A phenylalanine on a β-strand, the only aromatic ring of its kind at the site, lay among the lysines, glutamates and aliphatic side chains of this target, a bacterial ribosomal subunit interface protein.

Target sequence: MHLSIFTKKLTDIEKDLLETYLKTKTPRLEKFLTEFDEDAVKLQVIAEKFINKNAYKVEMILEIPKIGNKPLCASEDSRDLQKAVDLAKDKLVEQIKKGMDLLHHQNQRAT

Starting 67-residue minibinder: DEEPLSFFEARRGDNSIIIDKPEGMSVEEAIREAERTIRRMARRHGEPDPEELIREIKRVIRREMAQ

Structure prediction before any mutation:
């Protein structure tokens, strides 16, 4: 899984926190993606701070081969950066499970 | 300290891009993937001008992978 992080208005401390926290969380995503080529799976994380609301928005965009022609997307807001990451990751995991179920049902019909 | 960086990083204004270093990828492949990534993120977030960020990440990749 290749990780890319785009940040907007995060301080250097917040960027370091985000990078470190994401590295601890990506193994949980990879558990559901073991049947795919590691180099073909791409995770993009976008984190924006809304200073006037004192809040963060985290969006996760996951490209998986063979699961539709669109990436899976999840987005969450929180006043806590790590919580926004956790919430977005949980949504993304549910979409991964749904996409894998659909893919496997299609393959059963073909064989 | 000689620990290699695990990421390529570039900044433009309030924006930063941080990209995992790809294993087994050529310099030109790494640049193409970084450029593709930045343009997708710019489109999704309505950023009007990704070109300076792209120039910065290309410079970083060429420097870091040229050893």
């Amino acid at each position: 899984m290749h990780l890319s992080i785009f940040t907007k208005k995060l301080t250097d401390i917040e960027k370091d926190l985000l990078e470190t926290y994401l590295k601890t969380k990506t193994p949980r995503l990879e558990k559901f993606l073991t049947e795919f080529d590691e180099d073909a799976v791409k995770l993009q994380v976008i984190a924006e701070k809304f200073i006037n609301k004192n809040a963060y928005k985290v969006e996760m965009i996951l490209e998986i081969p063979k699961i539709g022609n669109k990436p899976l997307c999840a987005s969450e807001d929180s006043r806590d950066l790590q919580k926004a990451v956790d919430l977005a990751k949980d949504k993304l995991v549910e979409q991964i499970k749904k996409g894998m179920d659909l893919l496997h049902h299609q393959n059963q019909r073909a064989t | 300290d000689e620990e290699p960086l695990s990421f390529f990083e570039a900044r433009r204004g309030d924006n930063s891009i941080i990209i995992d270093k790809p294993e087994g990828m050529s310099v030109e492949e790494a640049i193409r993937e970084a450029e593709r990534t930045i343009r997708r993120m710019a489109r999704r977030h309505g950023e009007p001008d990704p070109e300076e960020l792209i120039r910065e990440i290309k410079r970083v990749i060429r420097r870091e992978m040229a050893q």

All structures and outcomes here were computed, so "stronger" and "weaker" describe predicted interfaces and not measured affinities.

In the starting model, the binder's second strand paired with the target's backbone from Leu3 to Thr7. The binder's first helix lay across the target's sheet, over Phe6, Gln44, Ile46 and Ile61. Each design was made from the baseline, the best sequence so far, and compared with it.

## Design 1: positions 19 and 36

Changing isoleucine 19 to methionine in the second strand and arginine 36 to lysine in the first helix left predicted binding about the same. Met19 packed against the target's Ser4, which isoleucine had only grazed. Lys36 preserved the salt bridge to the target's Glu63 and avoided arginine's close approach to the like-charged Lys42. Neither substitution was kept.

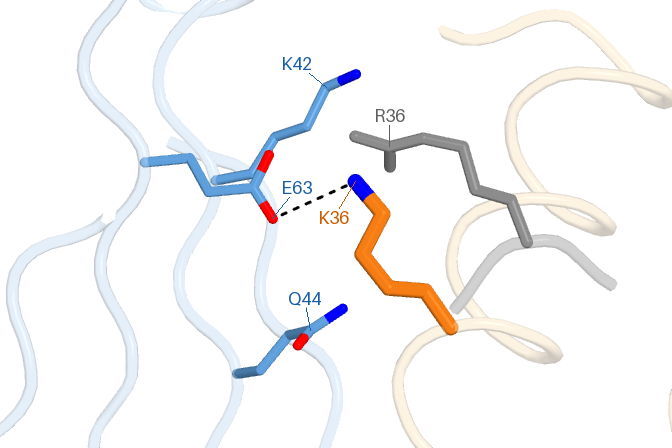
Arginine 36 to lysine, with the old side chain in gray, the new one in orange and the target's Lys42, Gln44 and Glu63 in blue. Throughout, dashed lines are the polar contacts of just the one model drawn; the description keeps to bonds found in a majority of the models.

## Design 2: positions 11 and 33

With arginine 11 to alanine in the first strand and glutamate 33 to alanine in the first helix, predicted binding was far weaker. Arg11 had formed a salt bridge with the target's Asp12, and Glu33 another with its Lys42. Alanine can make neither, and the model no longer placed the binder reliably. The two effects could not be separated, and the baseline stayed.

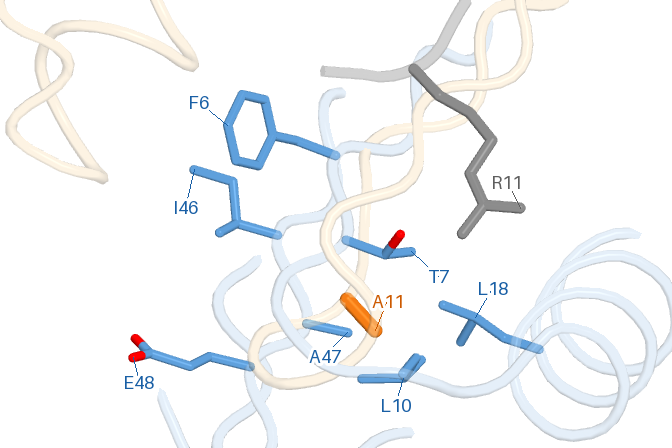
Arginine 11 to alanine, overlaid on the earlier pose, with target residues including Phe6, Thr7, Leu10 and Ile46.

## Design 3: positions 7 and 14

Phenylalanine 7 to leucine in the first strand, together with aspartate 14 to arginine in the loop between the strands, was computed to be highly unfavorable. Phe7 had rested against the target's Lys23, while Asp14 had packed on its Lys9 and shared a backbone hydrogen bond with it. A positive charge beside that lysine may have been repelled, but no trustworthy pose emerged to show it. Both substitutions were dropped.

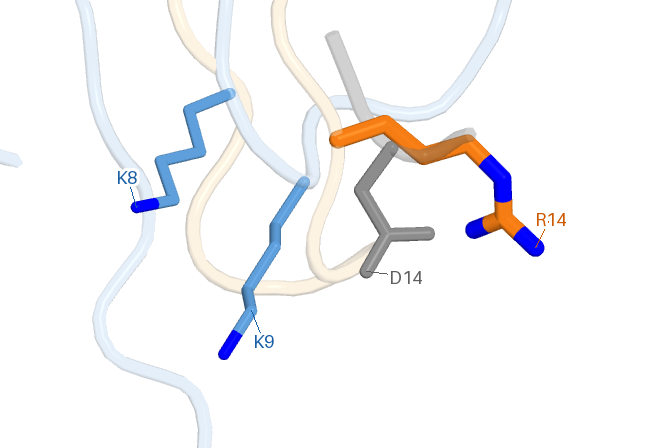
Aspartate 14 to arginine, overlaid on the earlier pose, with the target's Lys8 and Lys9.

## Design 4: position 20

Aspartate 20 to proline, in the second strand, weakened predicted binding and was set aside. Proline still touched the target's Leu3 but lost the hydrogen bonds that aspartate had made to its backbone. Having no amide hydrogen, proline probably cut the strand pairing short. Salt bridges from the binder's helix to the target's Lys42 and Glu63 also disappeared.

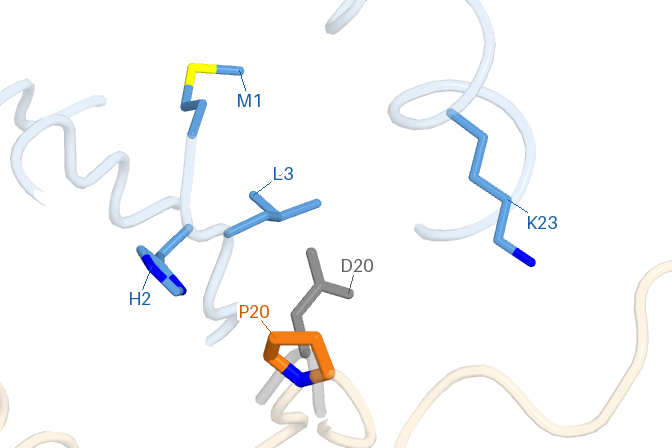
Aspartate 20 to proline, with the target's Met1, His2, Leu3 and Lys23.

## Design 5: position 41

Predicted binding was weaker after methionine 41 to arginine in the first helix. Methionine had covered the target's Phe6, Gln44 and Ile46. Arginine kept Phe6 and Ile46 and formed a salt bridge with Glu48, but brought its charge close to Lys8. A long, charged side chain apparently suited this largely nonpolar patch poorly, and Met41 remained.

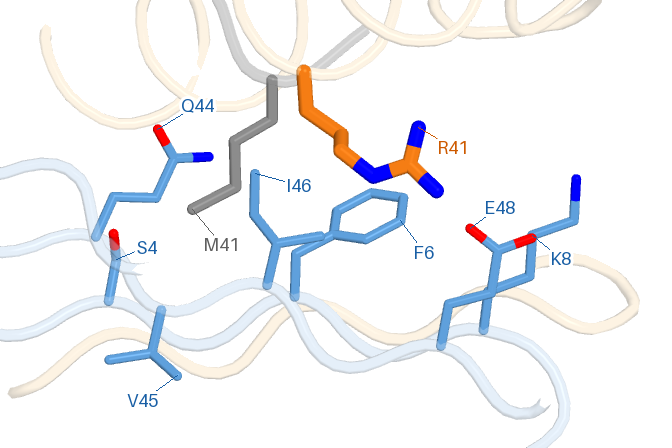
Methionine 41 to arginine, with target residues including Phe6, Lys8, Gln44, Ile46 and Glu48.

## Design 6: position 14

On its own, aspartate 14 to methionine made predicted binding much weaker. No dependable pose remained in which to follow the loop's contact with the target's Lys9. Methionine can form the same backbone hydrogen bond, so the aspartate side chain itself seemed to matter, perhaps by shaping the turn or complementing the nearby lysines. The baseline was unchanged.

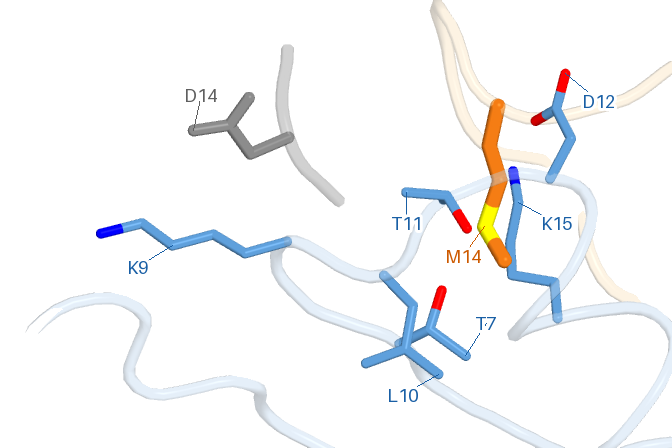
Aspartate 14 to methionine, overlaid on the earlier pose, with target residues including Thr7, Lys9, Asp12 and Lys15.

## Design 7: position 45

Histidine 45 to valine, in the first helix, was computed to be favorable. Histidine had packed on the target's Ile46 and hydrogen-bonded to Glu59. Valine instead met Phe6 and Lys8, while the binder's Arg44 took over the contact with Ile46. Compact nonpolar packing near the aromatic ring seemed worth more than the lost hydrogen bond, and this design became the baseline.

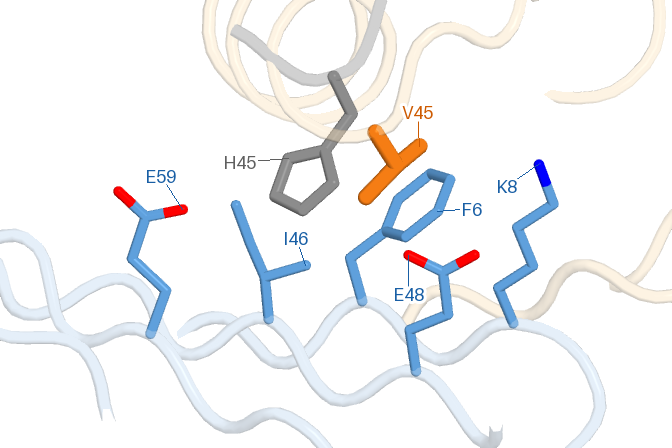
Histidine 45 to valine, with the target's Phe6, Lys8, Ile46, Glu48 and Glu59.

## Design 8: position 36

Arginine 36 to valine made little difference to predicted binding. In the current baseline, this helix arginine merely lay near the target's like-charged Lys42, and valine made no lasting contact. Together with the earlier lysine variant, this suggested a tolerant position. Arg36 stayed.

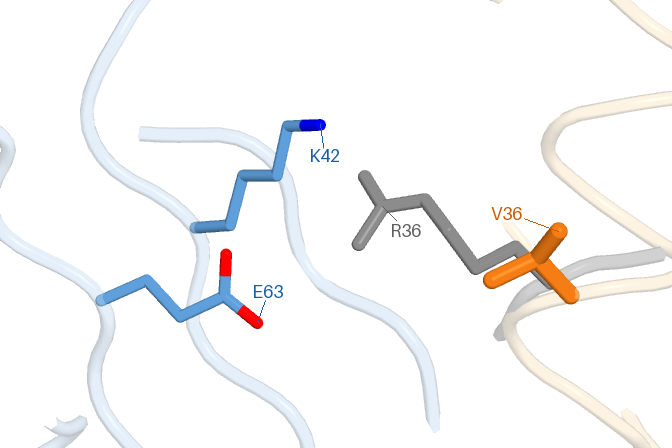
Arginine 36 to valine, with the target's Lys42 and Glu63.

## Design 9: positions 44 and 45

Two helix substitutions, arginine 44 to phenylalanine and valine 45 to arginine, gave weaker predicted binding. Phe44 packed on the target's Ile61 and Cys73, giving up Ile46 and the salt bridge to Glu59. Arg45 picked up both partners and also bridged to Glu48, but it left Phe6 and put a positive charge near Lys8. The new salt bridges evidently did not offset the combined changes, and neither substitution was kept.

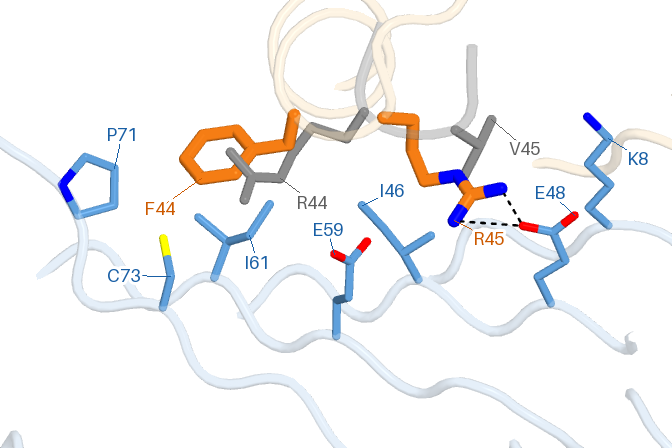
Arginine 44 to phenylalanine and valine 45 to arginine, with target residues including Lys8, Glu48, Glu59, Ile61 and Cys73.

## Design 10: positions 14 and 22

The loop substitutions aspartate 14 to proline and proline 22 to alanine sharply weakened predicted binding and were discarded. Pro22 had only brushed the target's His2, whereas Asp14 had bonded to the backbone of its Lys9. The binder's placement became uncertain, as with the earlier replacements of Asp14. That made position 14 the likelier cause, although Ala22 was not tested alone.

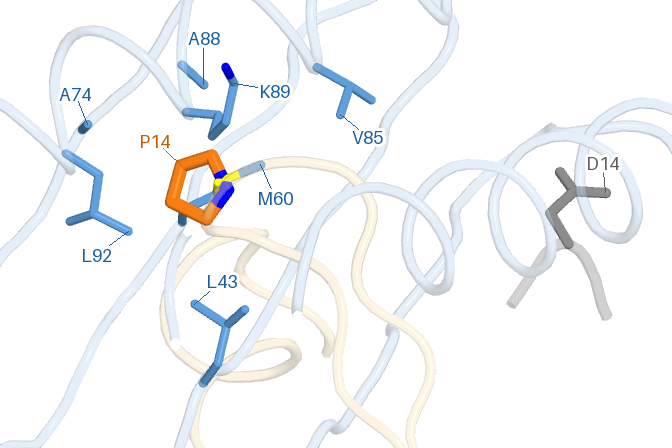
Aspartate 14 to proline, overlaid on the earlier pose, with target residues including Leu43, Met60, Val85 and Leu92.

## Design 11: position 16

Predicted binding was essentially unchanged by serine 16 to tyrosine in the second strand. Both residues paired with the backbone of the target's Thr7 and packed against its Lys15. The ring found room but no new partner, and the baseline was retained.

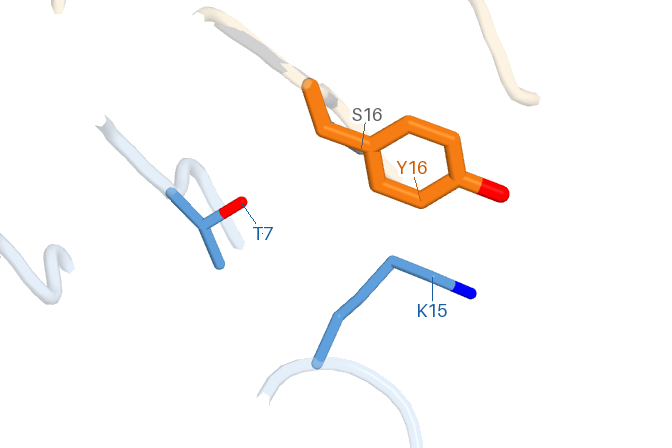
Serine 16 to tyrosine, with the target's Thr7 and Lys15.

## Design 12: positions 31 and 45

Isoleucine 31 to glutamate and valine 45 to histidine, both in the first helix, were computed to be unfavorable. Neither residue at position 31 made steady contact with the target. His45 returned to the target's Ile46 and abandoned Phe6 and Lys8, while the binder's Arg44 lost Ile46. This mirrored design 7, although Glu31 might also have disturbed the binder's fold. Both were dropped.

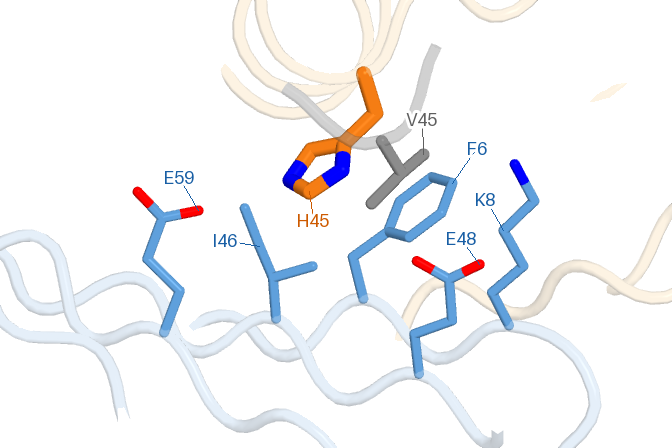
Valine 45 to histidine, with the target's Phe6, Lys8, Ile46, Glu48 and Glu59.

## Design 13: position 16

Serine 16 to threonine strengthened predicted binding. Threonine kept the backbone bond to the target's Thr7 and the packing on Lys15, and made a hydrogen bond to Lys15 that the baseline lacked. The binder's Asp14 also gained a salt bridge with Lys9. Unlike serine or tyrosine, threonine is β-branched, which may have steadied the strand while holding a hydroxyl near the lysine. This became the baseline.

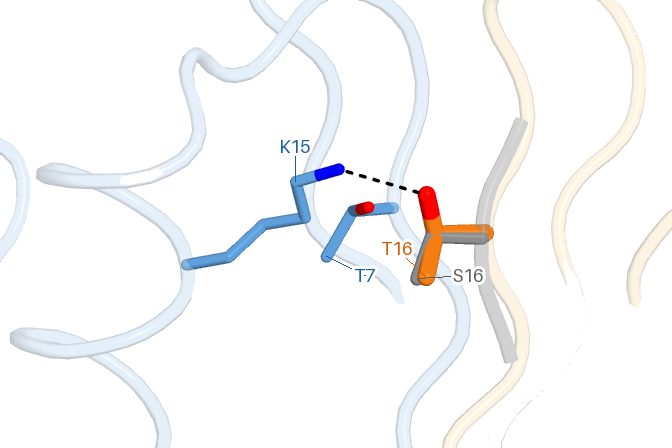
Serine 16 to threonine, with the target's Thr7 and Lys15.

## Design 14: position 33

Glutamate 33 to glutamine was computed to be roughly neutral and was not carried forward. The helix lost its salt bridge to the target's Lys42, which glutamine scarcely reached, and a few polar contacts elsewhere faded too. That bridge therefore looked dispensable. This cast suspicion on the loss of Arg11 in design 2, without proving it, since alanine is a more drastic replacement than glutamine.

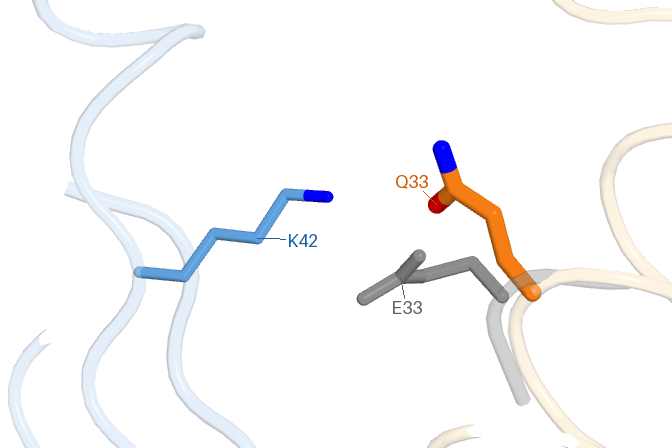
Glutamate 33 to glutamine, with the target's Lys42.

## Design 15: positions 40 and 41

Predicted binding was stronger with arginine 40 to leucine and methionine 41 to glycine in the first helix. Leu40 exchanged a hydrogen bond to the target's Gln44 and a salt bridge to Glu63 for packing on Ile61. Gly41 gave up nearly all of methionine's packing around Phe6. Meanwhile, the binder's Val45 gained a backbone hydrogen bond to the target's Lys8 and contact with Glu48. Less bulk may have let the helix settle more snugly, though neither substitution could be credited alone. Both entered the baseline.

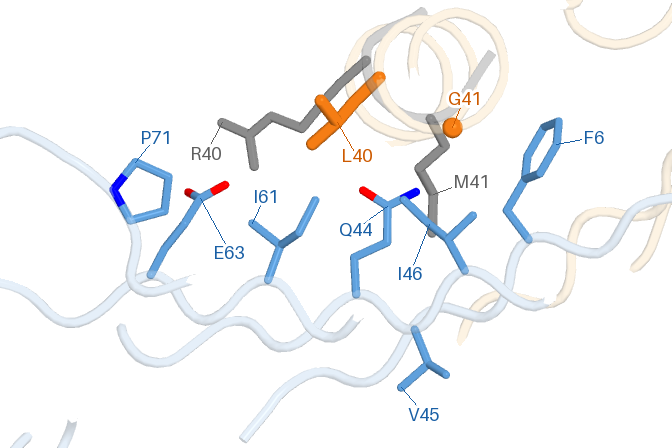
Arginine 40 to leucine and methionine 41 to glycine, with target residues including Phe6, Gln44, Ile46, Ile61 and Glu63.

## Design 16: positions 2 and 37

Glutamate 2 to serine, near the N-terminus, and threonine 37 to alanine, in the first helix, were together computed to be favorable. Position 2 stayed clear of the target before and after. Ala37 kept a hydrogen bond involving the backbone to the target's Gln44, while packing on that residue passed from Thr37 to the binder's Leu40. The contacts did not fully explain the gain, though alanine's preference for helices may have helped. Both substitutions were kept.

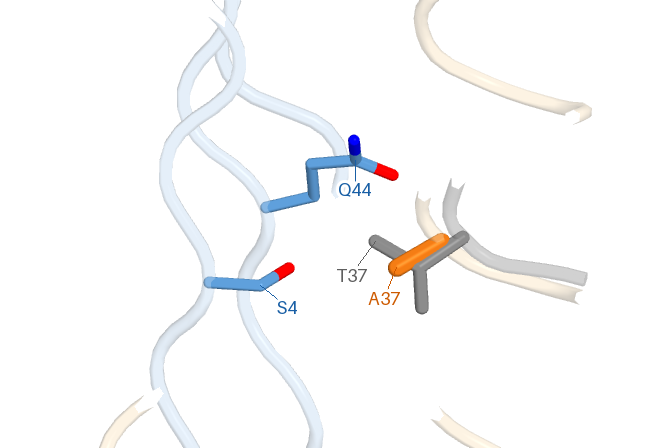
Threonine 37 to alanine, with the target's Ser4 and Gln44.

## What the predictions favored

Design 16 was the best overall, with a confidently modelled interface and far stronger predicted binding than the start. It carried Ser2, Thr16, Ala37, Leu40, Gly41 and Val45.

Final sequence: DSEPLSFFEARRGDNTIIIDKPEGMSVEEAIREAERAIRLGARRVGEPDPEELIREIKRVIRREMAQ

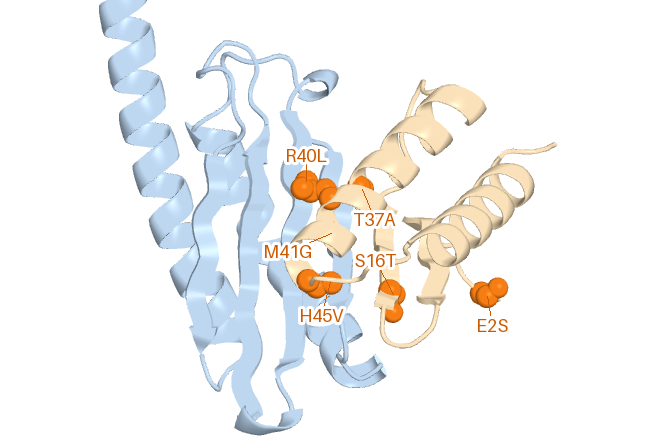
The final complex, with the target in pale blue, the binder in pale orange and side chains that differ from the start as orange spheres.

The predictions favored unbroken backbone pairing from binder positions 14, 16, 18 and 20 to the target's Lys9, Thr7, Ile5 and Leu3. They preferred aspartate at 14, beside Lys9, and threonine at 16, beside Lys15. Arg11, opposite the target's Asp12, and Arg44, spanning its Ile46, Glu59 and Ile61, looked worth preserving, although neither was changed alone.

Across the sheet, the predictions favored small or nonpolar side chains on the binder's helix: valine at 45 against the target's Phe6 and Lys8, leucine at 40 on Ile61 together with glycine at 41, and possibly alanine at 37. The charges at binder positions 33 and 36 appeared optional. The changes to avoid were replacing Asp14, putting proline at 20 in the paired strand, and placing arginine near the target's Lys8, even when it gained a salt bridge.